Candidate binders for the ascorbate-specific PTS system EIIA component

The most distinctive residue of this site is a histidine, held in a loop beside an arginine and within reach of both charged and greasy neighbors. The target is the ascorbate-specific PTS system EIIA component from Eubacteriales, and EIIA proteins of this kind pass along a phosphoryl group during sugar uptake. The binder is a minibinder of 94 residues. Everything said here about structure and binding comes from computational prediction, not from measurement.

Target sequence: MITKYLEDQIQVLDTVGTWEESIEVAAQQLLKKNYITPNYVKSMIENINTNGPYVVIMPEVAIPHSRPEEGAKKTTVSFLKINDAVSYPEGKMIKLIFVLAATDSDNHLELISSLTDLLMDAEKVERLKDAKTVEEIKEIVRSVEV
Starting binder sequence: QEEEEEEEIERKFEKVAKELEEIYERSPALRPFINLLLDALDYLMDEFENGGGERPEDILRSLQQIQKLLKRLVRRSESREDRERFEERRRRRQ

Predicted starting complex, target first:
């Protein structure tokens, strides 16, 4: 499930300047493909400013998302790995960023389910944190879909 | 008939919300995942209340899926904790 969304939507960078930039970069391909609107990116950032870094679900992993009416045009996921962790609000250091967009509640739940299967596997999460190339990341993500 | 279906759906929302809140309080490690499920529940509730055209059986199916995910999260969390306690005991004996 999650693998087919990520095939062309995986990025690896050494650094980003700010947590806002990390979300903008992670969402960049979704914007280019018109899967989300510019308002969706703005909304994800505003949600964190308003509610704190609730998107940080485990050490070094964040899942920025917003509601469909804020500008989700397609159900999709993108992934950004940052080799040198970026500081999110409250001093949370992030290396793995999954941007989620869903057009309805069923698709949203399906994405959460697939992502949870990956993220609850501690060995695969550590491999993602150590990966240096898009191909390494694709290999790790493919191994979850058994 | 329609009123009975709405009451059934409302009871199911309340039940699922209570289940999520119980695990949230008991399992700090799961709180971020529970928050994602609560967002999904709120989303589904908005679709139900605002007449998004969803059929009652579709709403109930989505609620059941949230319950299945919660059970899977709890089961995986318990297995992970057992493995971590085993590894910690091994380190202490070395």
């Amino acid at each position: 499930m999650i693998t087919k969304y990520l095939e062309d939507q995986i990025q690896v960078l050494d650094t980003v300047g700010t947590w806002e930039e990390s979300i903008e970069v992670a969402a960049q391909q979704l914007l280019k493909k018109n899967y989300i609107t510019p308002n969706y990116v703005k909304s994800m950032i505003e949600n964190i400013n308003t509610n704190g870094p609730y998107v940080v679900i485990m050490p070094e992993v964040a899942i920025p998302h917003s509601r469909p009416e804020e500008g989700a045009k397609k159900t999709t996921v993108s992934f950004l790995k940052i080799n040198d962790a970026v500081s999110y609000p409250e001093g949370k250091m992030i290396k793995l960023i999954f941007v989620l967009a869903a057009t309805d509640s069923d698709n949203h739940l399906e994405l959460i389910s697939s992502l949870t299967d990956l993220l609850m596997d501690a060995e695969k999460v550590e491999r993602l944190k150590d990966a240096k190339t898009v191909e390494e990341i694709k290999e790790i993500v493919r191994s979850v879909e058994v | 008939q329609e009123e009975e279906e709405e009451e059934e759906i409302e009871r199911k929302f309340e039940k699922v919300a209570k289940e999520l809140e119980e695990i949230y309080e008991r399992s700090p490690a799961l709180r971020p995942f529970i928050n994602l499920l609560l967002d999904a529940l709120d989303y589904l509730m908005d679709e139900f209340e605002n007449g998004g055209g969803e059929r009652p059986e579709d709403i109930l199916r989505s609620l059941q899926q949230i319950q299945k995910l919660l059970k899977r999260l709890v089961r995986r969390s318990e297995s992970r904790e057992d493995r971590e306690r085993f590894e910690e005991r091994r380190r202490r004996r070395q």

The histidine is the target's H65, and in the starting model the binder's D39 hydrogen-bonds to it. Around it the target offers two kinds of surface. One is polar: R67 forms a salt bridge with the binder's D46, S105 takes hydrogen bonds from E47, D106 pairs with S62, and D117 forms salt bridges with R72 and R76. The other is nonpolar: I57, I63, L109, I112, L119 and M120, with the methyl group of T116 among them. The binder covers this surface with two helices. Helix 2 supplies P32, F33, L36 and Y43 as well as the acidic residues, and helix 3 supplies I66, L69 and L73 along with the two arginines. This starting design is the first incumbent, and each candidate below is compared with whichever design is the incumbent at that point.

The first candidate carries P32W + D42W, both in helix 2. Predicted affinity is lower, so the starting design remains the incumbent. P32 rests against the target's I57, and the tryptophan that replaces it reaches I57, M58 and P59. D42 has only a marginal contact with R67, and W42 has no lasting contact at all. E47 also loses its hydrogen bond to the backbone of S105. Added contact at position 32 therefore does not bring a better prediction. One possible reason is that two large aromatic groups are a poor trade where little of the target covers them, but the pair was changed together and the blame can't be divided.

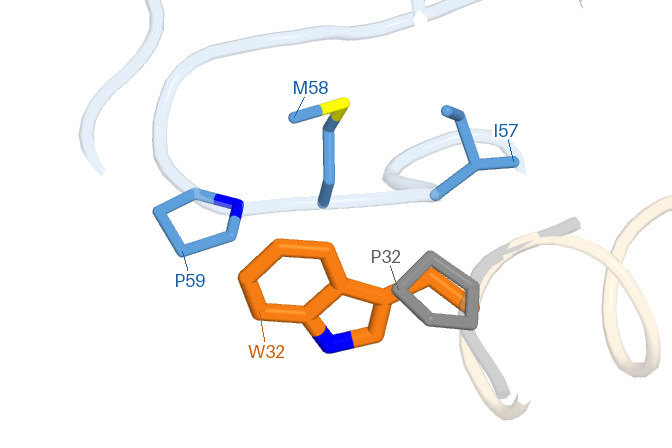
P32W with the old binder laid onto the new pose, showing the old side chain in gray, the new one in orange and target residues I57, M58 and P59 in blue. Only one of the repeated predictions is pictured each time, with dashes for its possible hydrogen bonds; the text follows the consensus of the predictions, so the two can differ.

The next candidate is F33W, one position along in helix 2. Its predicted affinity is higher, and it becomes the incumbent. F33 sits against the target's T116, L119 and M120. W33 keeps all three and adds I57. The likely reason is size: tryptophan is a larger aromatic than phenylalanine and can cover more of a nonpolar surface.

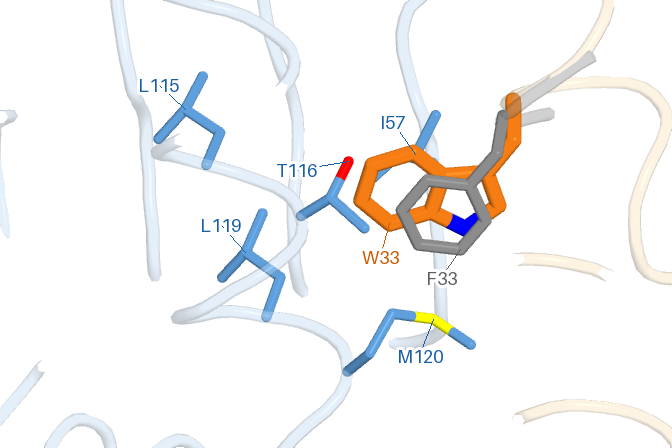
F33W, drawn with target residues I57, L115, T116, L119 and M120.

Q65M changes a helix 3 residue that lies over the target's L109. The mutation is computed to be neutral, and the incumbent stays. M65 touches the same leucine that Q65 did, and elsewhere P32 picks up a contact with V56. Methionine is less polar than glutamine, which might be expected to help beside a leucine, but the prediction shows no such gain. Perhaps the long glutamine side chain already covers L109 well enough.

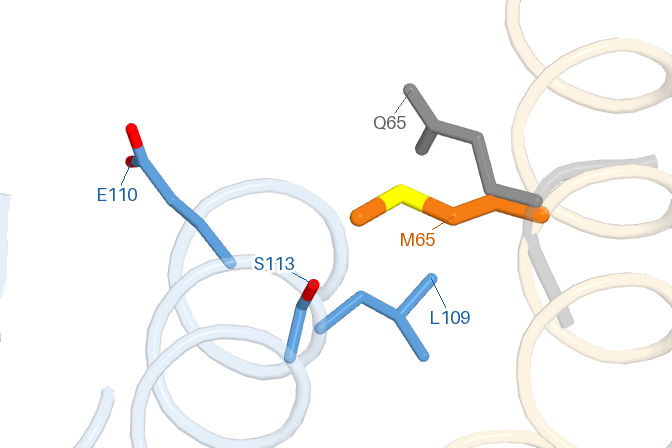
Q65M, drawn with target residues L109, E110 and S113.

L69D puts an acid in the middle of the helix 3 contact surface. It is computed to be strongly unfavorable, and the incumbent is kept. L69 lies against the target's I112, S113 and T116. D69 keeps only S113, to which it now hydrogen-bonds, and loses the other two. The probable cause is the charge: a carboxylate gives up its water at a cost, and one hydrogen bond to a serine appears too little to repay it beside nonpolar neighbors.

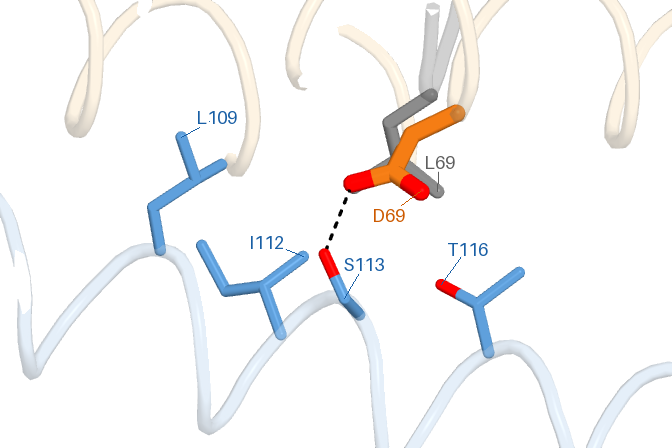
L69D, drawn with target residues L109, I112, S113 and T116.

R76K swaps one basic residue for another further along helix 3. Predicted affinity is essentially unchanged, so the incumbent holds its place. In the incumbent's model R76 lies against the target's M120. K76 keeps that contact and adds a salt bridge with D117, while E47 loses its packing against S105. The positive charge is preserved, which probably explains why so little changes.

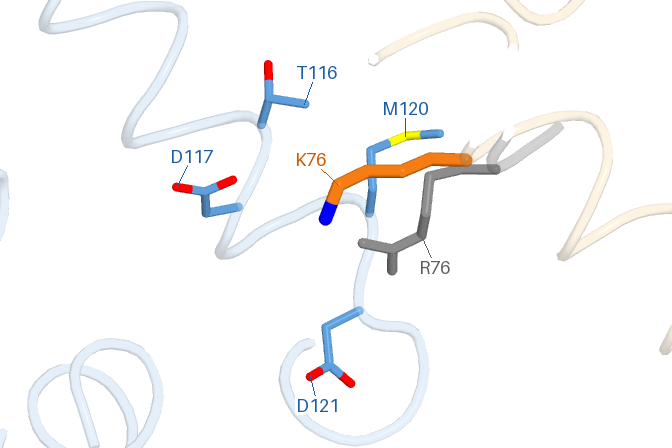
R76K, drawn with target residues T116, D117, M120 and D121.

R76A tests the same position without any charge. Predicted affinity again stays level, and the incumbent is not replaced. A76, though much shorter, still touches M120, and P32 gains a contact with V56. Taken with the lysine result, this suggests that the charge at position 76 contributes little to the prediction in this design.

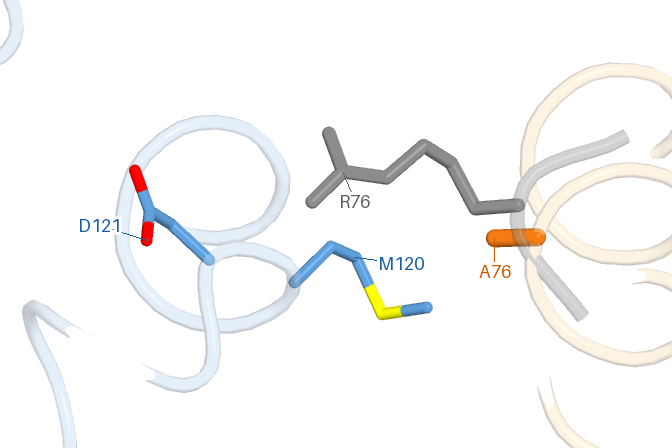
R76A, drawn with target residues M120 and D121.

L69F returns to position 69 with a larger, aromatic side chain. It is computed to be unfavorable, and the incumbent remains. F69 touches the same three target residues as L69: I112, S113 and T116. The only listed loss is the packing of E47 against S105, and R76K lost that too without any penalty. The contacts therefore don't explain the drop. A ring may simply be too bulky for a space that leucine fills comfortably.

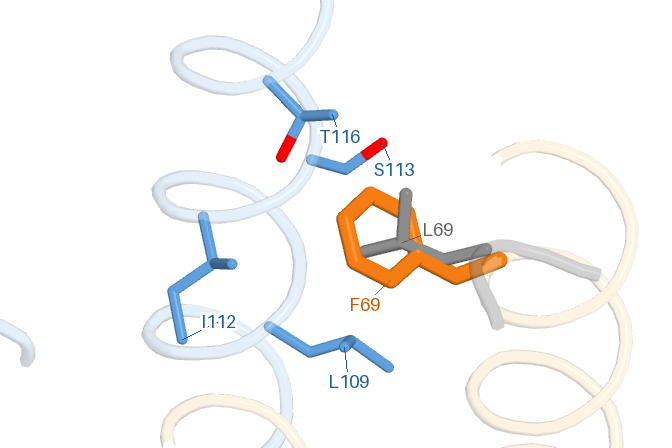
L69F, drawn with target residues L109, I112, S113 and T116.

Q65F places an aromatic ring at position 65. Its predicted affinity is about equal to the incumbent's, which is retained. F65 keeps the contact with L109 and adds S113, while E47 again loses its packing against S105. Glutamine, methionine and phenylalanine thus all come out alike here. This part of the target seems to accept side chains of quite different polarity, possibly because the position lies toward the rim of the contact.

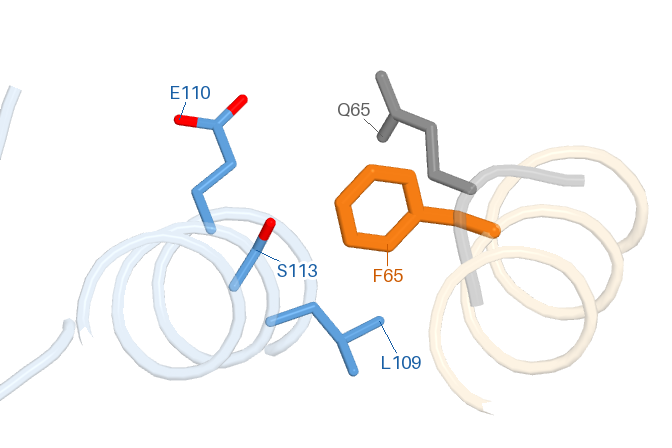
Q65F, drawn with target residues L109, E110 and S113.

P32G removes the side chain at position 32 altogether. Predicted affinity is higher, and this candidate becomes the incumbent, now carrying F33W and P32G. P32 rests against I57, whereas G32 makes only slight contact with V56 and I57. The design improves while losing contact, so the contacts do not account for the gain. A small residue may sit more easily in this spot, which would also agree with the poor showing of the tryptophan pair.

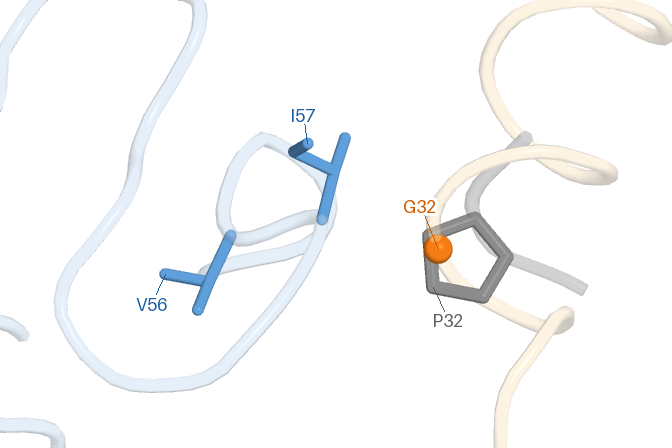
P32G, drawn with target residues V56 and I57.

R72H alters the helix 3 arginine that hydrogen-bonds to the target's S113 and forms a salt bridge with D117. Predicted affinity is nearly the same, and the incumbent stands. H72 has neither interaction and makes only a faint contact with T116. In exchange, W33 and L37 both come to rest on I112, and the backbone of L36 hydrogen-bonds to H108. The new contacts in helix 2 may offset the lost polar ones, so the level result doesn't show that the arginine's contacts are worthless.

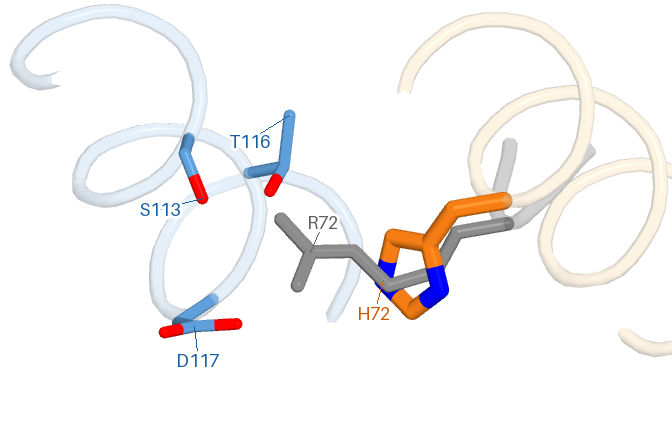
R72H, drawn with target residues S113, T116 and D117.

W33Q + Y43N replaces two aromatic residues of helix 2 with polar amides. The pair is computed to be strongly unfavorable, and the incumbent is unchanged. W33 covers I57, L115, T116, L119 and M120, while Q33 has only a trace of contact with I57. Y43 lies against P68, D104, S105 and H108 and hydrogen-bonds to the backbone of T103 and D104, while N43 keeps only S105. A40 loses L109, though Q65 gains it. Small polar groups probably cannot replace this much aromatic surface, but the two mutations can't be weighed separately.

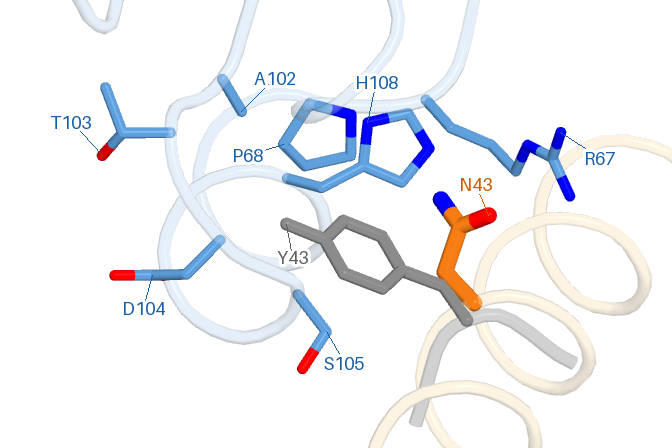
Y43N, drawn with target residues R67, P68, A102, T103, D104, S105 and H108.

Y43M + R80N also changes position 43, this time together with a helix 3 residue near the end of the contact. Predicted affinity is higher, and the candidate becomes the incumbent. M43 loses D104 and the tyrosine's hydrogen bonds to the T103 and D104 backbone, but it rests on R67, P68, S105 and H108. R80 has a marginal contact with M120, while the side chain of N80 hydrogen-bonds to that residue's backbone. Elsewhere W33 and L37 gain I112, and the backbone of L36 hydrogen-bonds to H108. Methionine is long and nonpolar, which may suit the mixed surface around P68, but either mutation could be responsible for the gain.

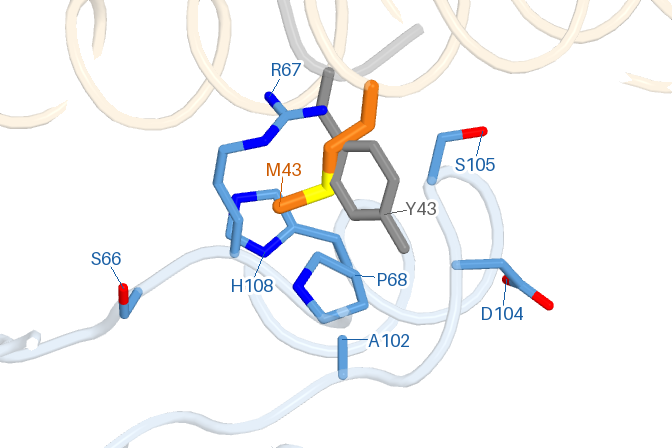
Y43M, drawn with target residues S66, R67, P68, A102, D104, S105 and H108.

Q65M + E87R brings back the methionine at position 65 alongside a charge reversal in helix 3. Predicted affinity hardly moves, so the incumbent carries on. M65 makes a firmer contact with L109 than Q65 does in this incumbent. Neither E87 nor R87 has a lasting contact with the target, so the reversal has nothing nearby to act on. M43 loses R67, and R76 gives up its salt bridge with D117 for a hydrogen bond to the backbone of M120. None of this shifts the overall prediction.

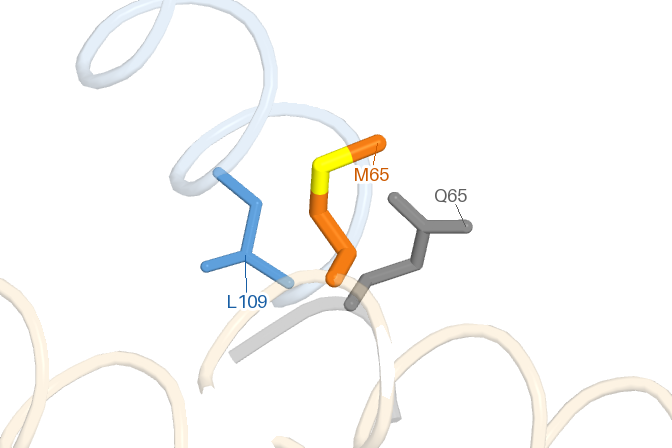
Q65M in the newer incumbent, drawn with target residue L109.

M43I + L44F reshapes two neighboring residues of helix 2. Predicted affinity is lower, and the incumbent is kept. I43 holds P68, S105 and H108 but loses R67, while F44 makes a firmer contact with S105 than L44 does. A40 gains H108, L69 gains T116, and R76 loses its salt bridge with D117. The R67 contact and that salt bridge also disappeared in the previous candidate at no cost, so their loss is a weak explanation. Isoleucine is shorter and stiffer than methionine, and phenylalanine is bulkier than leucine. Either could be at fault.

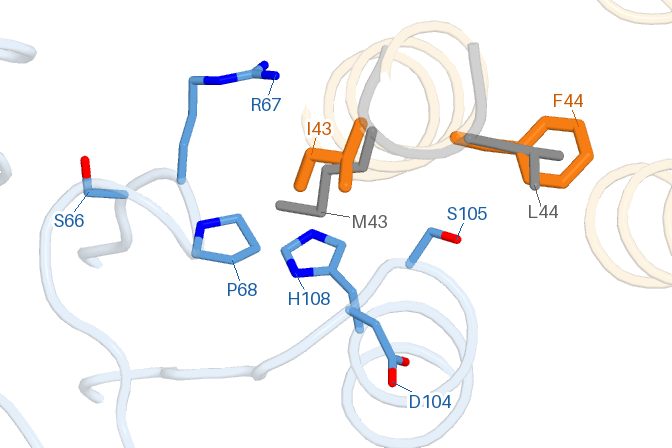
M43I and L44F, drawn with target residues S66, R67, P68, D104, S105 and H108.

L69I makes a much gentler change at position 69. It is computed to be neutral, and the incumbent remains in place. L69 touches I112 and S113, and I69 keeps only S113. The two side chains are equal in size and both nonpolar, which probably explains why the prediction tolerates the exchange.

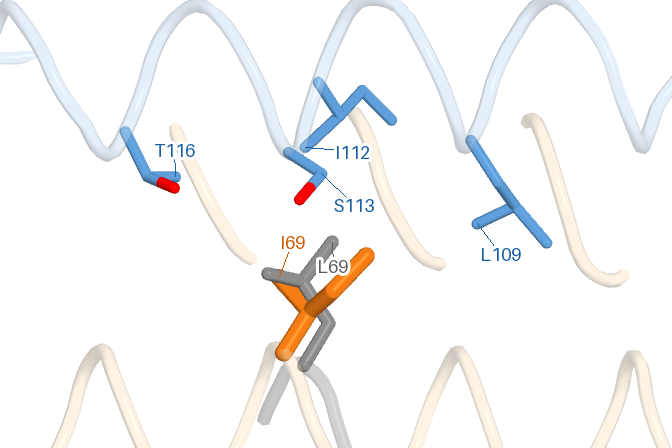
L69I, drawn with target residues L109, I112, S113 and T116.

N50R adds a positive charge near the end of helix 2. Predicted affinity is flat, and the incumbent is retained. Neither N50 nor R50 has a lasting contact with the target, so the absence of any effect is what one would expect.

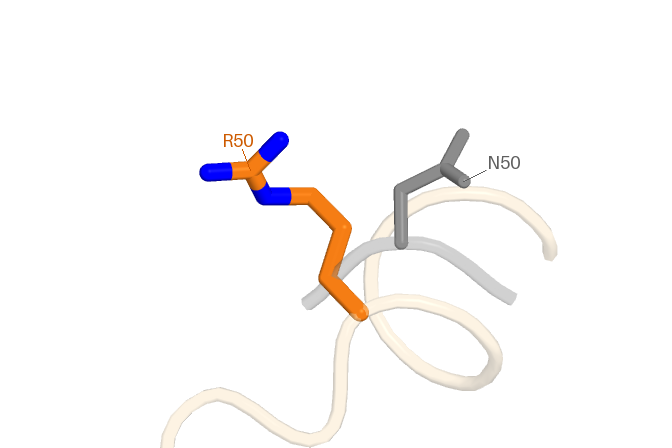
N50R, where no target residue is close enough to be drawn.

S77N lengthens a polar residue of helix 3. Predicted affinity is again much the same, and the incumbent is not displaced. S77 and N77 both make only slight contact with M120. N80 loses its hydrogen bond to the M120 backbone in this model, yet the prediction does not suffer, which hints that this bond carries little weight.

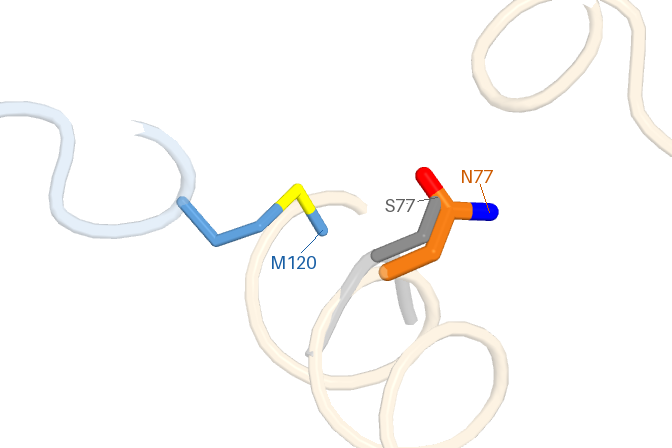
S77N, drawn with target residue M120.

The best design overall is therefore the one carrying P32G, F33W, Y43M and R80N. Its predicted affinity is much higher than that of the starting design, and its interface is modelled with confidence.

Final binder sequence: QEEEEEEEIERKFEKVAKELEEIYERSPALRGWINLLLDALDMLMDEFENGGGERPEDILRSLQQIQKLLKRLVRRSESNEDRERFEERRRRRQ

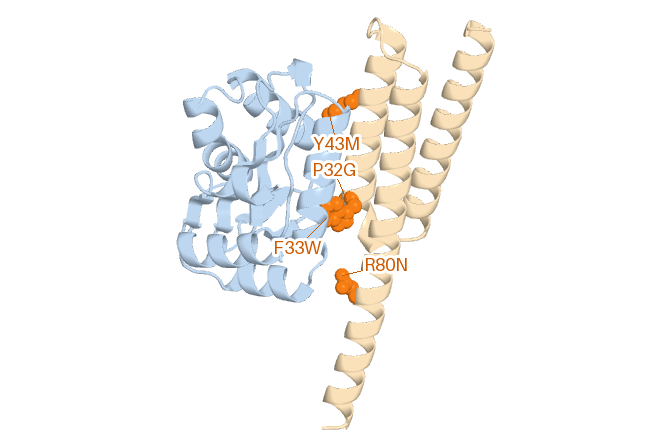
The whole final complex, with the target in pale blue, the binder in pale orange and the side chains that differ from the start as orange spheres.

What the predictions favor for this target is a greasy center with polar contacts around it. Position 33 of the binder carries much of that center and calls for a large aromatic: tryptophan is favored over phenylalanine as it spreads across I57, I112, L115, T116, L119 and M120. Glutamine there belonged to a pair that fared very badly. Position 69 wants a mid-sized nonpolar side chain. Leucine and isoleucine are about equal, phenylalanine is worse, and aspartate is much worse, so a charge should be kept away from I112 and T116.

Position 43, next to R67, P68, S105 and H108, appears to favor methionine, though every mutation there came with a partner, so this lesson is tentative. Position 32 favors glycine over proline, and the tryptophan tried there, also in a pair, gives no reason to add bulk. Positions 65 and 76 are forgiving, and so is position 72, at least where other contacts can compensate. Changes at positions 50 and 77 make no difference to the prediction.

The acidic residues D39, D46 and E47, facing H65, R67 and S105, and S62, facing D106, are present in both the starting and the final interface. None was mutated, so their importance is plausible but untested. It is sensible to keep them, while noting that D46 also lies close to the like charge of E69. Whether any of these designs binds in reality remains unknown.